# Substitutions in a minibinder against an actinomycete 10 kDa chaperonin

The target is the 10 kDa chaperonin from Actinomycetes.

Target sequence: MARSEITAQPTSARDGLELSFESANADGNSVANTGQQVTVVRSSASSDRLVTQVTGGVVRGLALNDPDVTVPAGSTVVLGPWPTIYNQDDGTVHLDYDDETSLEVAVIEVG

Starting binder: SEDEKIIKAAREKVEVMNKMQKDLEKAMEEDPDNKEKILKLANLAFQASTAEGEEQKELLKEAEKVAKEQ

Here is the predicted structure of the unmutated complex.
Amino acid sequence: MARSEITAQPTSARDGLELSFESANADGNSVANTGQQVTVVRSSASSDRLVTQVTGGVVRGLALNDPDVTVPAGSTVVLGPWPTIYNQDDGTVHLDYDDETSLEVAVIEVG
Amino acid sequence: SEDEKIIKAAREKVEVMNKMQKDLEKAMEEDPDNKEKILKLANLAFQASTAEGEEQKELLKEAEKVAKEQ
Repeated sequence: MARSEITAQPTSARDGLELSFESANADGNSVANTGQQVTVVRSSASSDRLVTQVTGGVVRGLALNDPDVTVPAGSTVVLGPWPTIYNQDDGTVHLDYDDETSLEVAVIEVG
Repeated sequence: SEDEKIIKAAREKVEVMNKMQKDLEKAMEEDPDNKEKILKLANLAFQASTAEGEEQKELLKEAEKVAKEQ
């Protein structure tokens, strides 16, 4: 199963913007990353979840660790923005979950 | 509303990131022979700014180590 792509929502319409959440995908998610995006993870789980931003390993000679963020049970966390040096070769950032159940994800483009 | 709070926080985070990226670009222009080291330090600083506790301390220690490489 492949990663599911999330399309970032624009924020240019301040008055009308509502976050549009999707269920986290079991095989992870991807987002075309501009460096101006923020990812919101909302949990309805009864236990903590771990979200990992998966880097491309070595980026232009840099060895990077994959940053992990704990999403406490029943909480909402705001991730990013990530610099474009975190992008995979195709220009996306990858999100992996230790357990995708009861997680929802929204991505917003801050312009 | 809760959505409005999240969006406001997102704008503030992006503003901070933009300043960091602008400073990074200037540093690489001023010292092009050390681009890789500058990028590595910037990445560790970015990760440290979003980390807490022991993870943050480890990231800052690694940044110190990289800064001493010559």

All structures and binding effects here are computed predictions, not measurements.

## Round 1: D3→E + Q47→K

Binder D3 and Q47 hydrogen-bond to the backbone of target L19 and N65, respectively. The variant comes out level in the prediction, so the starting design remains the parent, the best so far. E3 still rests against L19, while K47 only grazes target L62, D66 and Y86. Both hydrogen bonds disappear, suggesting neither is essential.

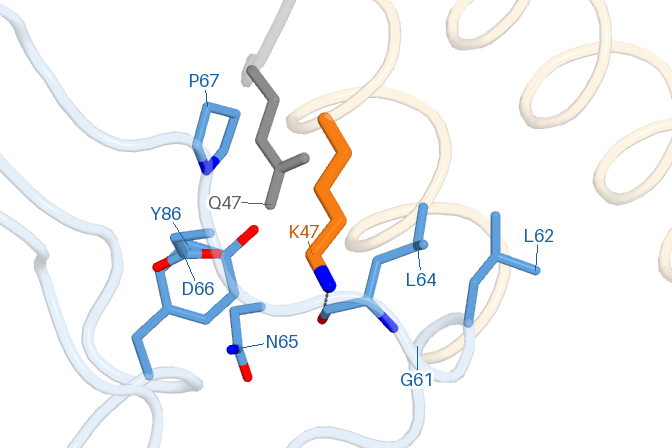
Q47→K near target L62, N65, D66 and Y86, with the old side chain gray, the new one orange and target residues blue. Each close-up shows one of several predicted models, with close polar atoms joined by dashes; the discussion ignores those that don't recur across predictions.

## Round 2: K13→F + Q47→R

K13, on binder helix 1, lies against target V78, and Q47 bonds to target N65. The pair comes out behind in the prediction. The binder cannot be placed reliably, so contacts offer no explanation.

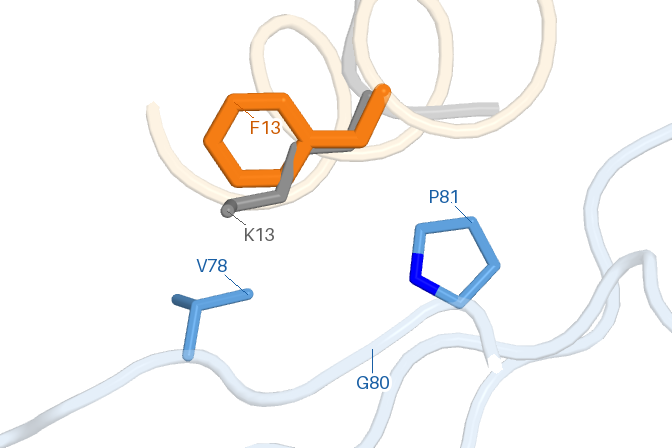
K13→F beside target V78, G80 and P81.

## Round 3: K13→T + K40→I

Again K13 starts against target V78, while K40, on helix 2, skims target L62. The prediction puts this variant behind, with an uncertain binding position. Threonine may be too short to replace lysine, but K40→I could also be responsible.

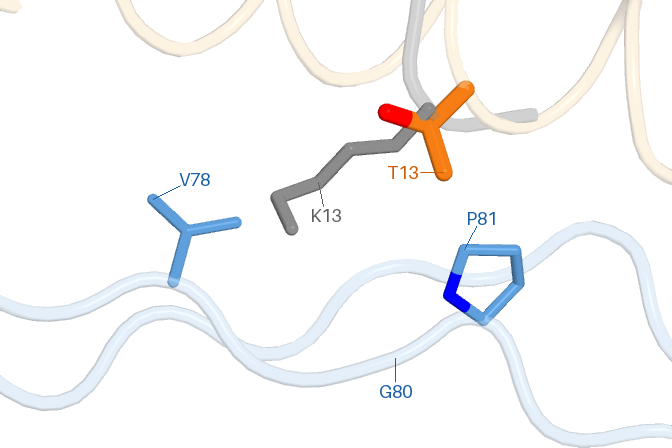
K13→T with target V78, G80 and P81.

## Round 4: D3→K + N43→W

D3 bonds to target L19, and N43 touches and hydrogen-bonds to target Y86. The prediction is a tie, and the parent stays. K3 switches to target L17, and W43 spreads across target T55, L64, P67 and Y86. Binder F46 loses Y86, so the tryptophan may just trade one contact for another.

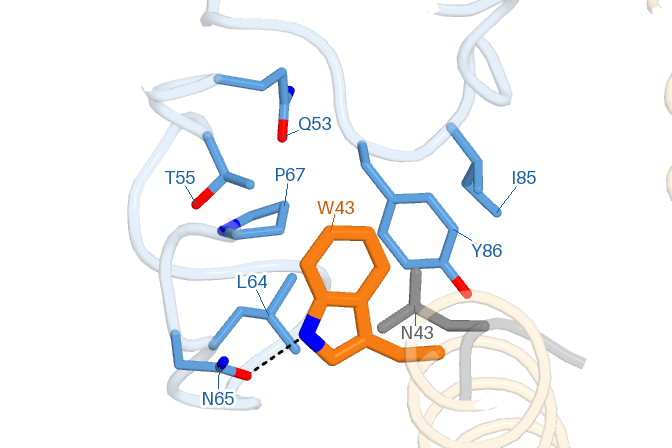
N43→W among target T55, L64, P67 and Y86.

## Round 5: E4→A + F46→Q

E4 has no lasting target contact, whereas F46, on helix 2, sits against target W82, P83 and Y86. This pair comes out far ahead in the prediction and becomes the parent.

The binder shifts, with Q46 now meeting target P67 and Y86. Binder A45 reaches P83, and binder Q21 and S49 hydrogen-bond to the backbone of target T84 and G80, respectively. Removing the rigid ring plausibly lets the helices settle against that stretch, though helix-favoring A4 may also contribute.

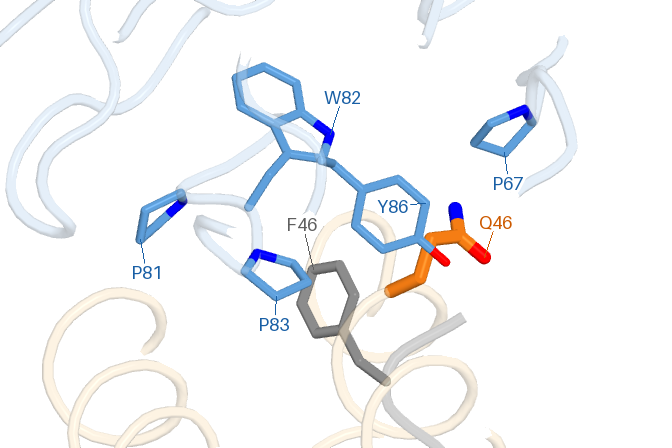
F46→Q with target P67, W82, P83 and Y86.

## Round 6: P32→R + K35→E

Binder loop residue P32 brushes target R60, and K35 leans on target L62. In the prediction, the variant falls behind. R32 bonds to R60 through backbone, and E35 leaves L62 for R60. Losing the leucine contact or the proline's rigidity may outweigh the attractive charge pairing.

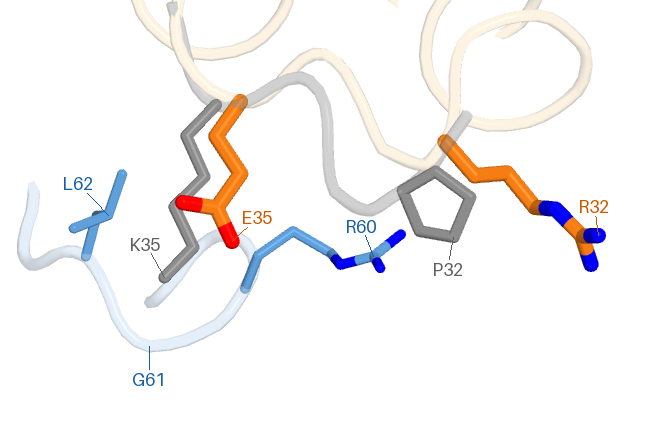
K35→E and P32→R near target R60, G61 and L62.

## Round 7: A42→P + E52→R

A42 lightly touches target P83, I85 and Y86, and E52 grazes target V78. The predicted result is far behind. P42 contacts target V59, L64, I85 and Y86, and R52 skims target V77, but binder Q21 loses its backbone bond to T84. Proline probably distorts helix 2, though the charge reversal is not tested separately.

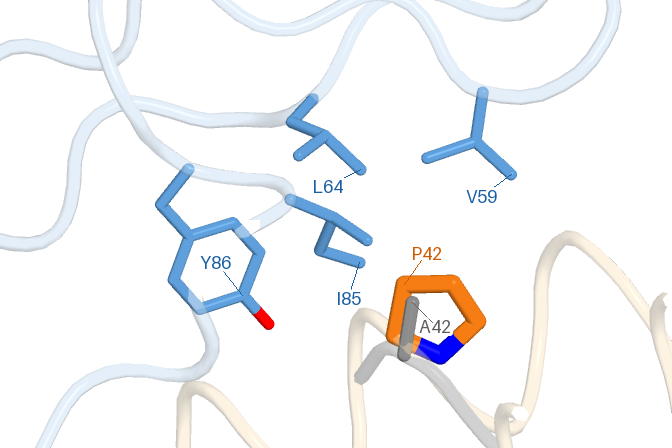
A42→P facing target V59, L64, I85 and Y86.

## Round 8: K13→V + Q21→N

K13 now covers target V78 and L79, and Q21 hydrogen-bonds to target T84. The variant trails by a wide margin in the prediction. V13 scarcely reaches target G80 and P81, and N21 touches P83 instead of bonding to T84. Both side chains look too short for their old jobs.

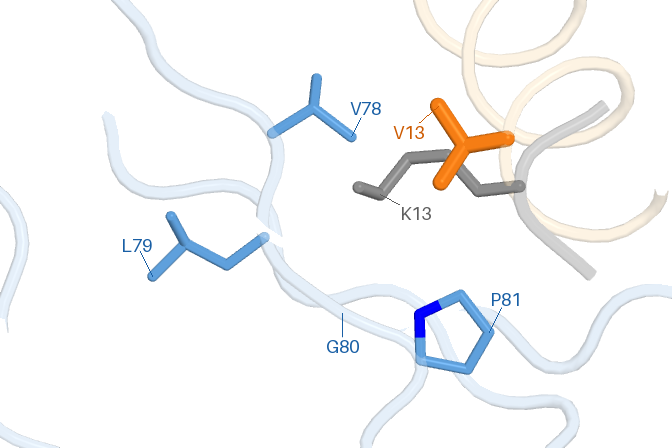
K13→V beside target V78, L79, G80 and P81.

## Round 9: A42→V + S49→L

A42 sits lightly by target Y86, while S49 hydrogen-bonds to target G80 and W82. These substitutions come out behind in the prediction. V42 remains a glancing contact. L49 keeps the G80 backbone bond and adds target P67, but loses the bond to W82. That loss, or valine's poor fit in helices, may explain the drop.

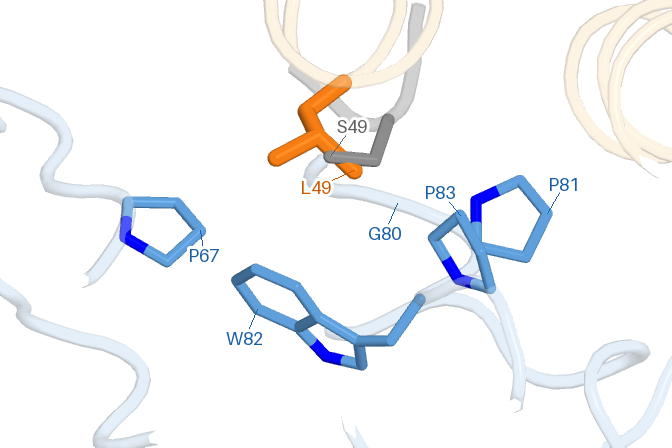
S49→L with target P67, G80 and W82.

## Round 10: I7→K + K13→Y

I7 rests on target L17, and K13 on target V78 and L79. The prediction leaves the pair far behind, without a dependable binding position. Putting charge against a leucine could be costly, as could another replacement of K13.

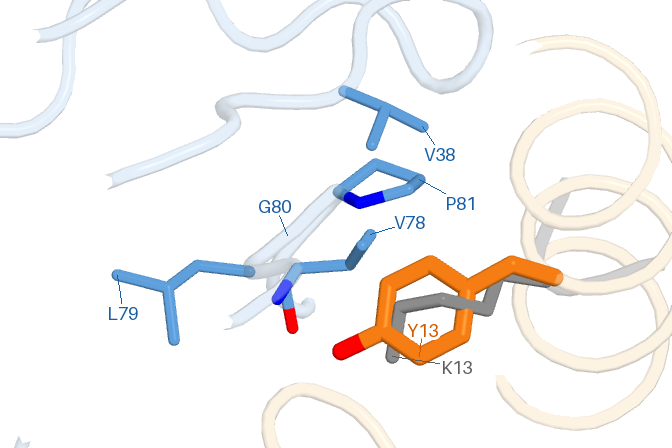
K13→Y near target V78, L79, G80 and P81.

## Round 11: E2→S + D3→E

E2 makes no persistent target contact, and D3 touches target L19 and bonds to its backbone. The variant comes out ahead in the prediction and takes over as parent. S2 stays off the target, and E3 keeps the L19 contact without the hydrogen bond. Contacts do not explain the gain. Since D3→E was part of a tie in round 1, S2 or the shifted binder may matter.

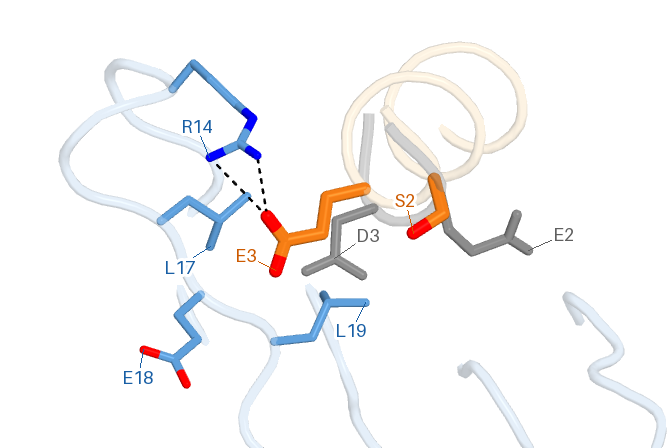
D3→E and E2→S, with target R14, L17, E18 and L19.

## Round 12: E3→D + L24→Y

E3 lies on target L19, and L24 skims target P83 and I85. This combination lands far behind in the prediction. D3 recovers its hydrogen bond and Y24 presses on I85, but binder Q21 loses its bonds to T84 and binder M17 leaves W82. Aspartate served in earlier parents, so crowding by tyrosine is the likelier cause.

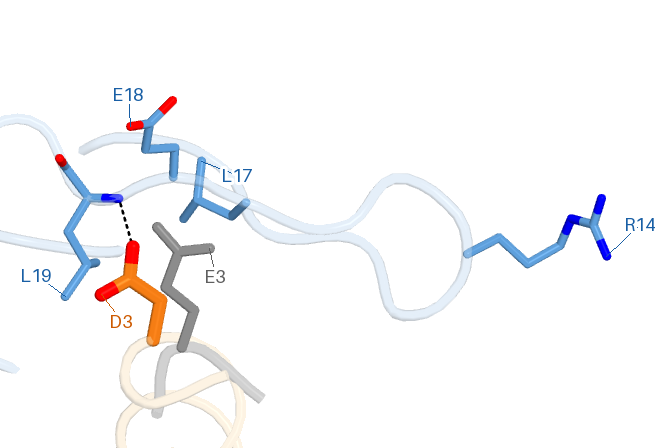
E3→D beside target L17, E18 and L19.

## Round 13: E3→Q + L39→Y

E3 contacts target L19, while L39 brushes target A63 and L64. The prediction places the variant far behind. Q3 adds target E18 and a backbone bond to L19, and Y39 meets target L62 and L64. The added contacts do not account for the loss, though the ring may be too bulky.

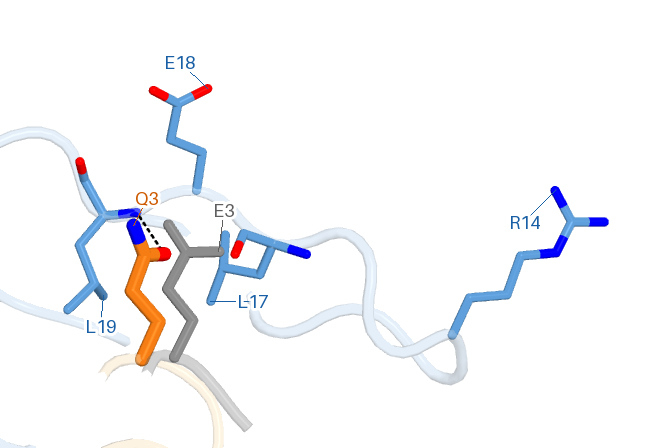
E3→Q with target L17, E18 and L19.

## Round 14: I6→V + V14→D

I6 sits on target L19 and V40, and V14 on target Q36, P81 and V110. The pair finishes far behind in the prediction. V6 keeps both partners, while D14 loses Q36. Placing a carboxylate against nonpolar P81 and V110 probably carries a desolvation cost.

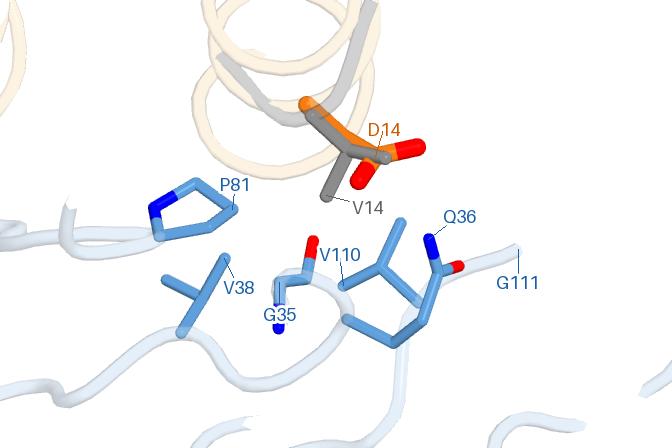
V14→D among target Q36, P81 and V110.

## Round 15: A45→G + Q56→L

A45 touches target P83, and Q56, on helix 3, has no regular target contact. This variant comes out ahead in the prediction and is the new parent. G45 only grazes P83, and L56 stays off the target. Binder A42 now touches and bonds to Y86, and binder K13 bonds to the G80 backbone. Dropping the methyl may allow a closer approach, though L56 could help the fold.

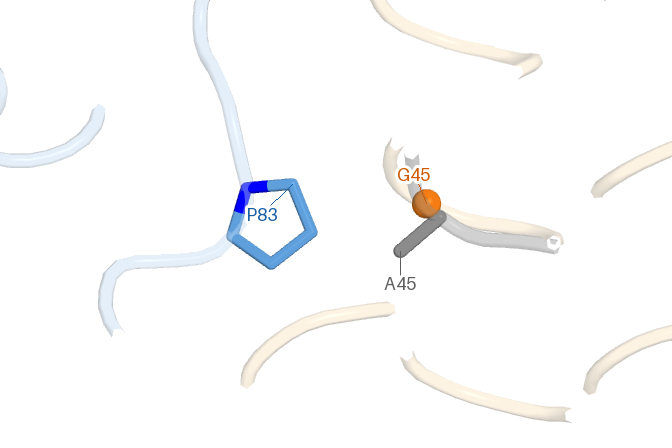
A45→G next to target P83.

## Round 16: A10→Q + S49→E

A10 sits against target V38, and S49 bonds to target G80 and W82. The prediction has this pair far behind and cannot settle where it binds. Both positions may lack room for longer side chains.

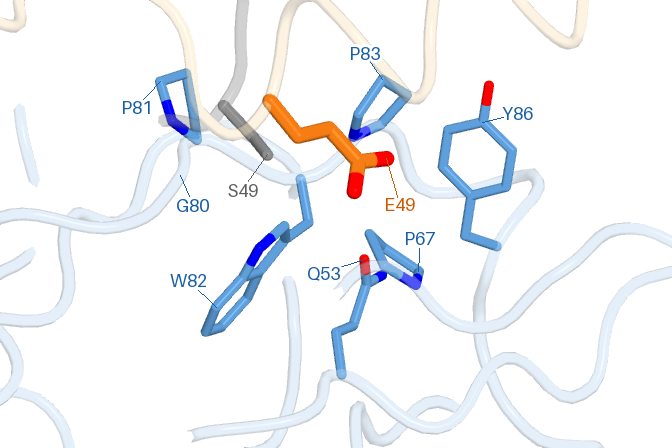
S49→E near target P67, G80 and W82.

## Round 17: L39→M + N43→D

L39 now rests on target L62, and N43 only brushes target Y86. The variant draws level in the prediction, leaving the parent in place. M39 and D43 keep the same contacts, which fits a conservative swap at 39 and a tolerant position 43.

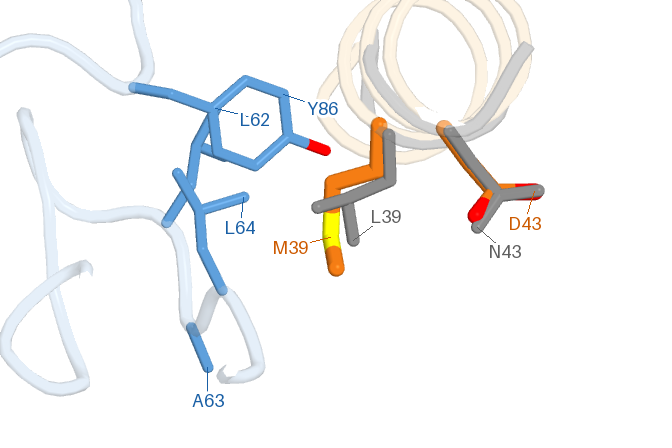
L39→M and N43→D with target L62, L64 and Y86.

## What the target wants from a binder

The best design is the round 15 parent, far ahead of the start in the prediction. It carries E2→S + D3→E + E4→A + A45→G + F46→Q + Q56→L.

Final binder: SSEAKIIKAAREKVEVMNKMQKDLEKAMEEDPDNKEKILKLANLGQQASTAEGEELKELLKEAEKVAKEQ

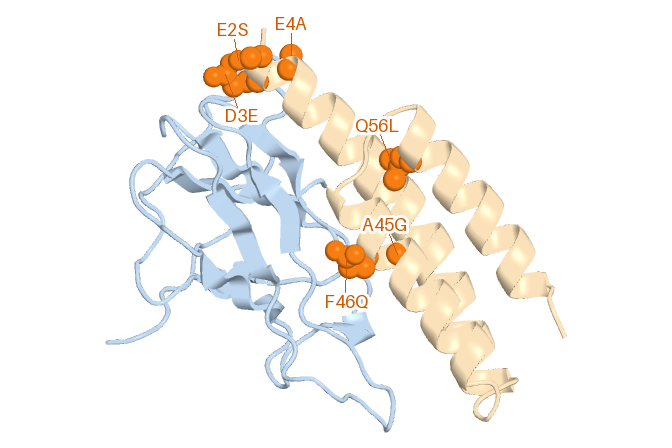
The final complex, with the target pale blue, the binder pale orange and changed side chains as orange spheres.

Because substitutions come in pairs, preferences at single positions are inferences. On binder helix 1, the predictions favor nonpolar I6, I7, A10, V14 and M17 against target L17, L19, V38, V40, V110 and P81 to P83. They also favor keeping binder K13, along target V78 and G80, and binder Q21, long enough to bond to target T84.

On helix 2, they favor small residues at 42, 45 and 49, with serine at 49 bonding to target G80 and W82. Glutamine is preferred to phenylalanine at 46, facing target P67 and Y86, and flexible side chains at 35 and 39 cover target L62. Binder position 43 appears tolerant.

The predictions argue against charge at 7 or 14, tyrosine at 24 or 39, proline at 42 and larger residues at 10 or 49. Extra contacts alone do not bring better predicted binding, and a close fit along target G80 to Y86 appears to matter more.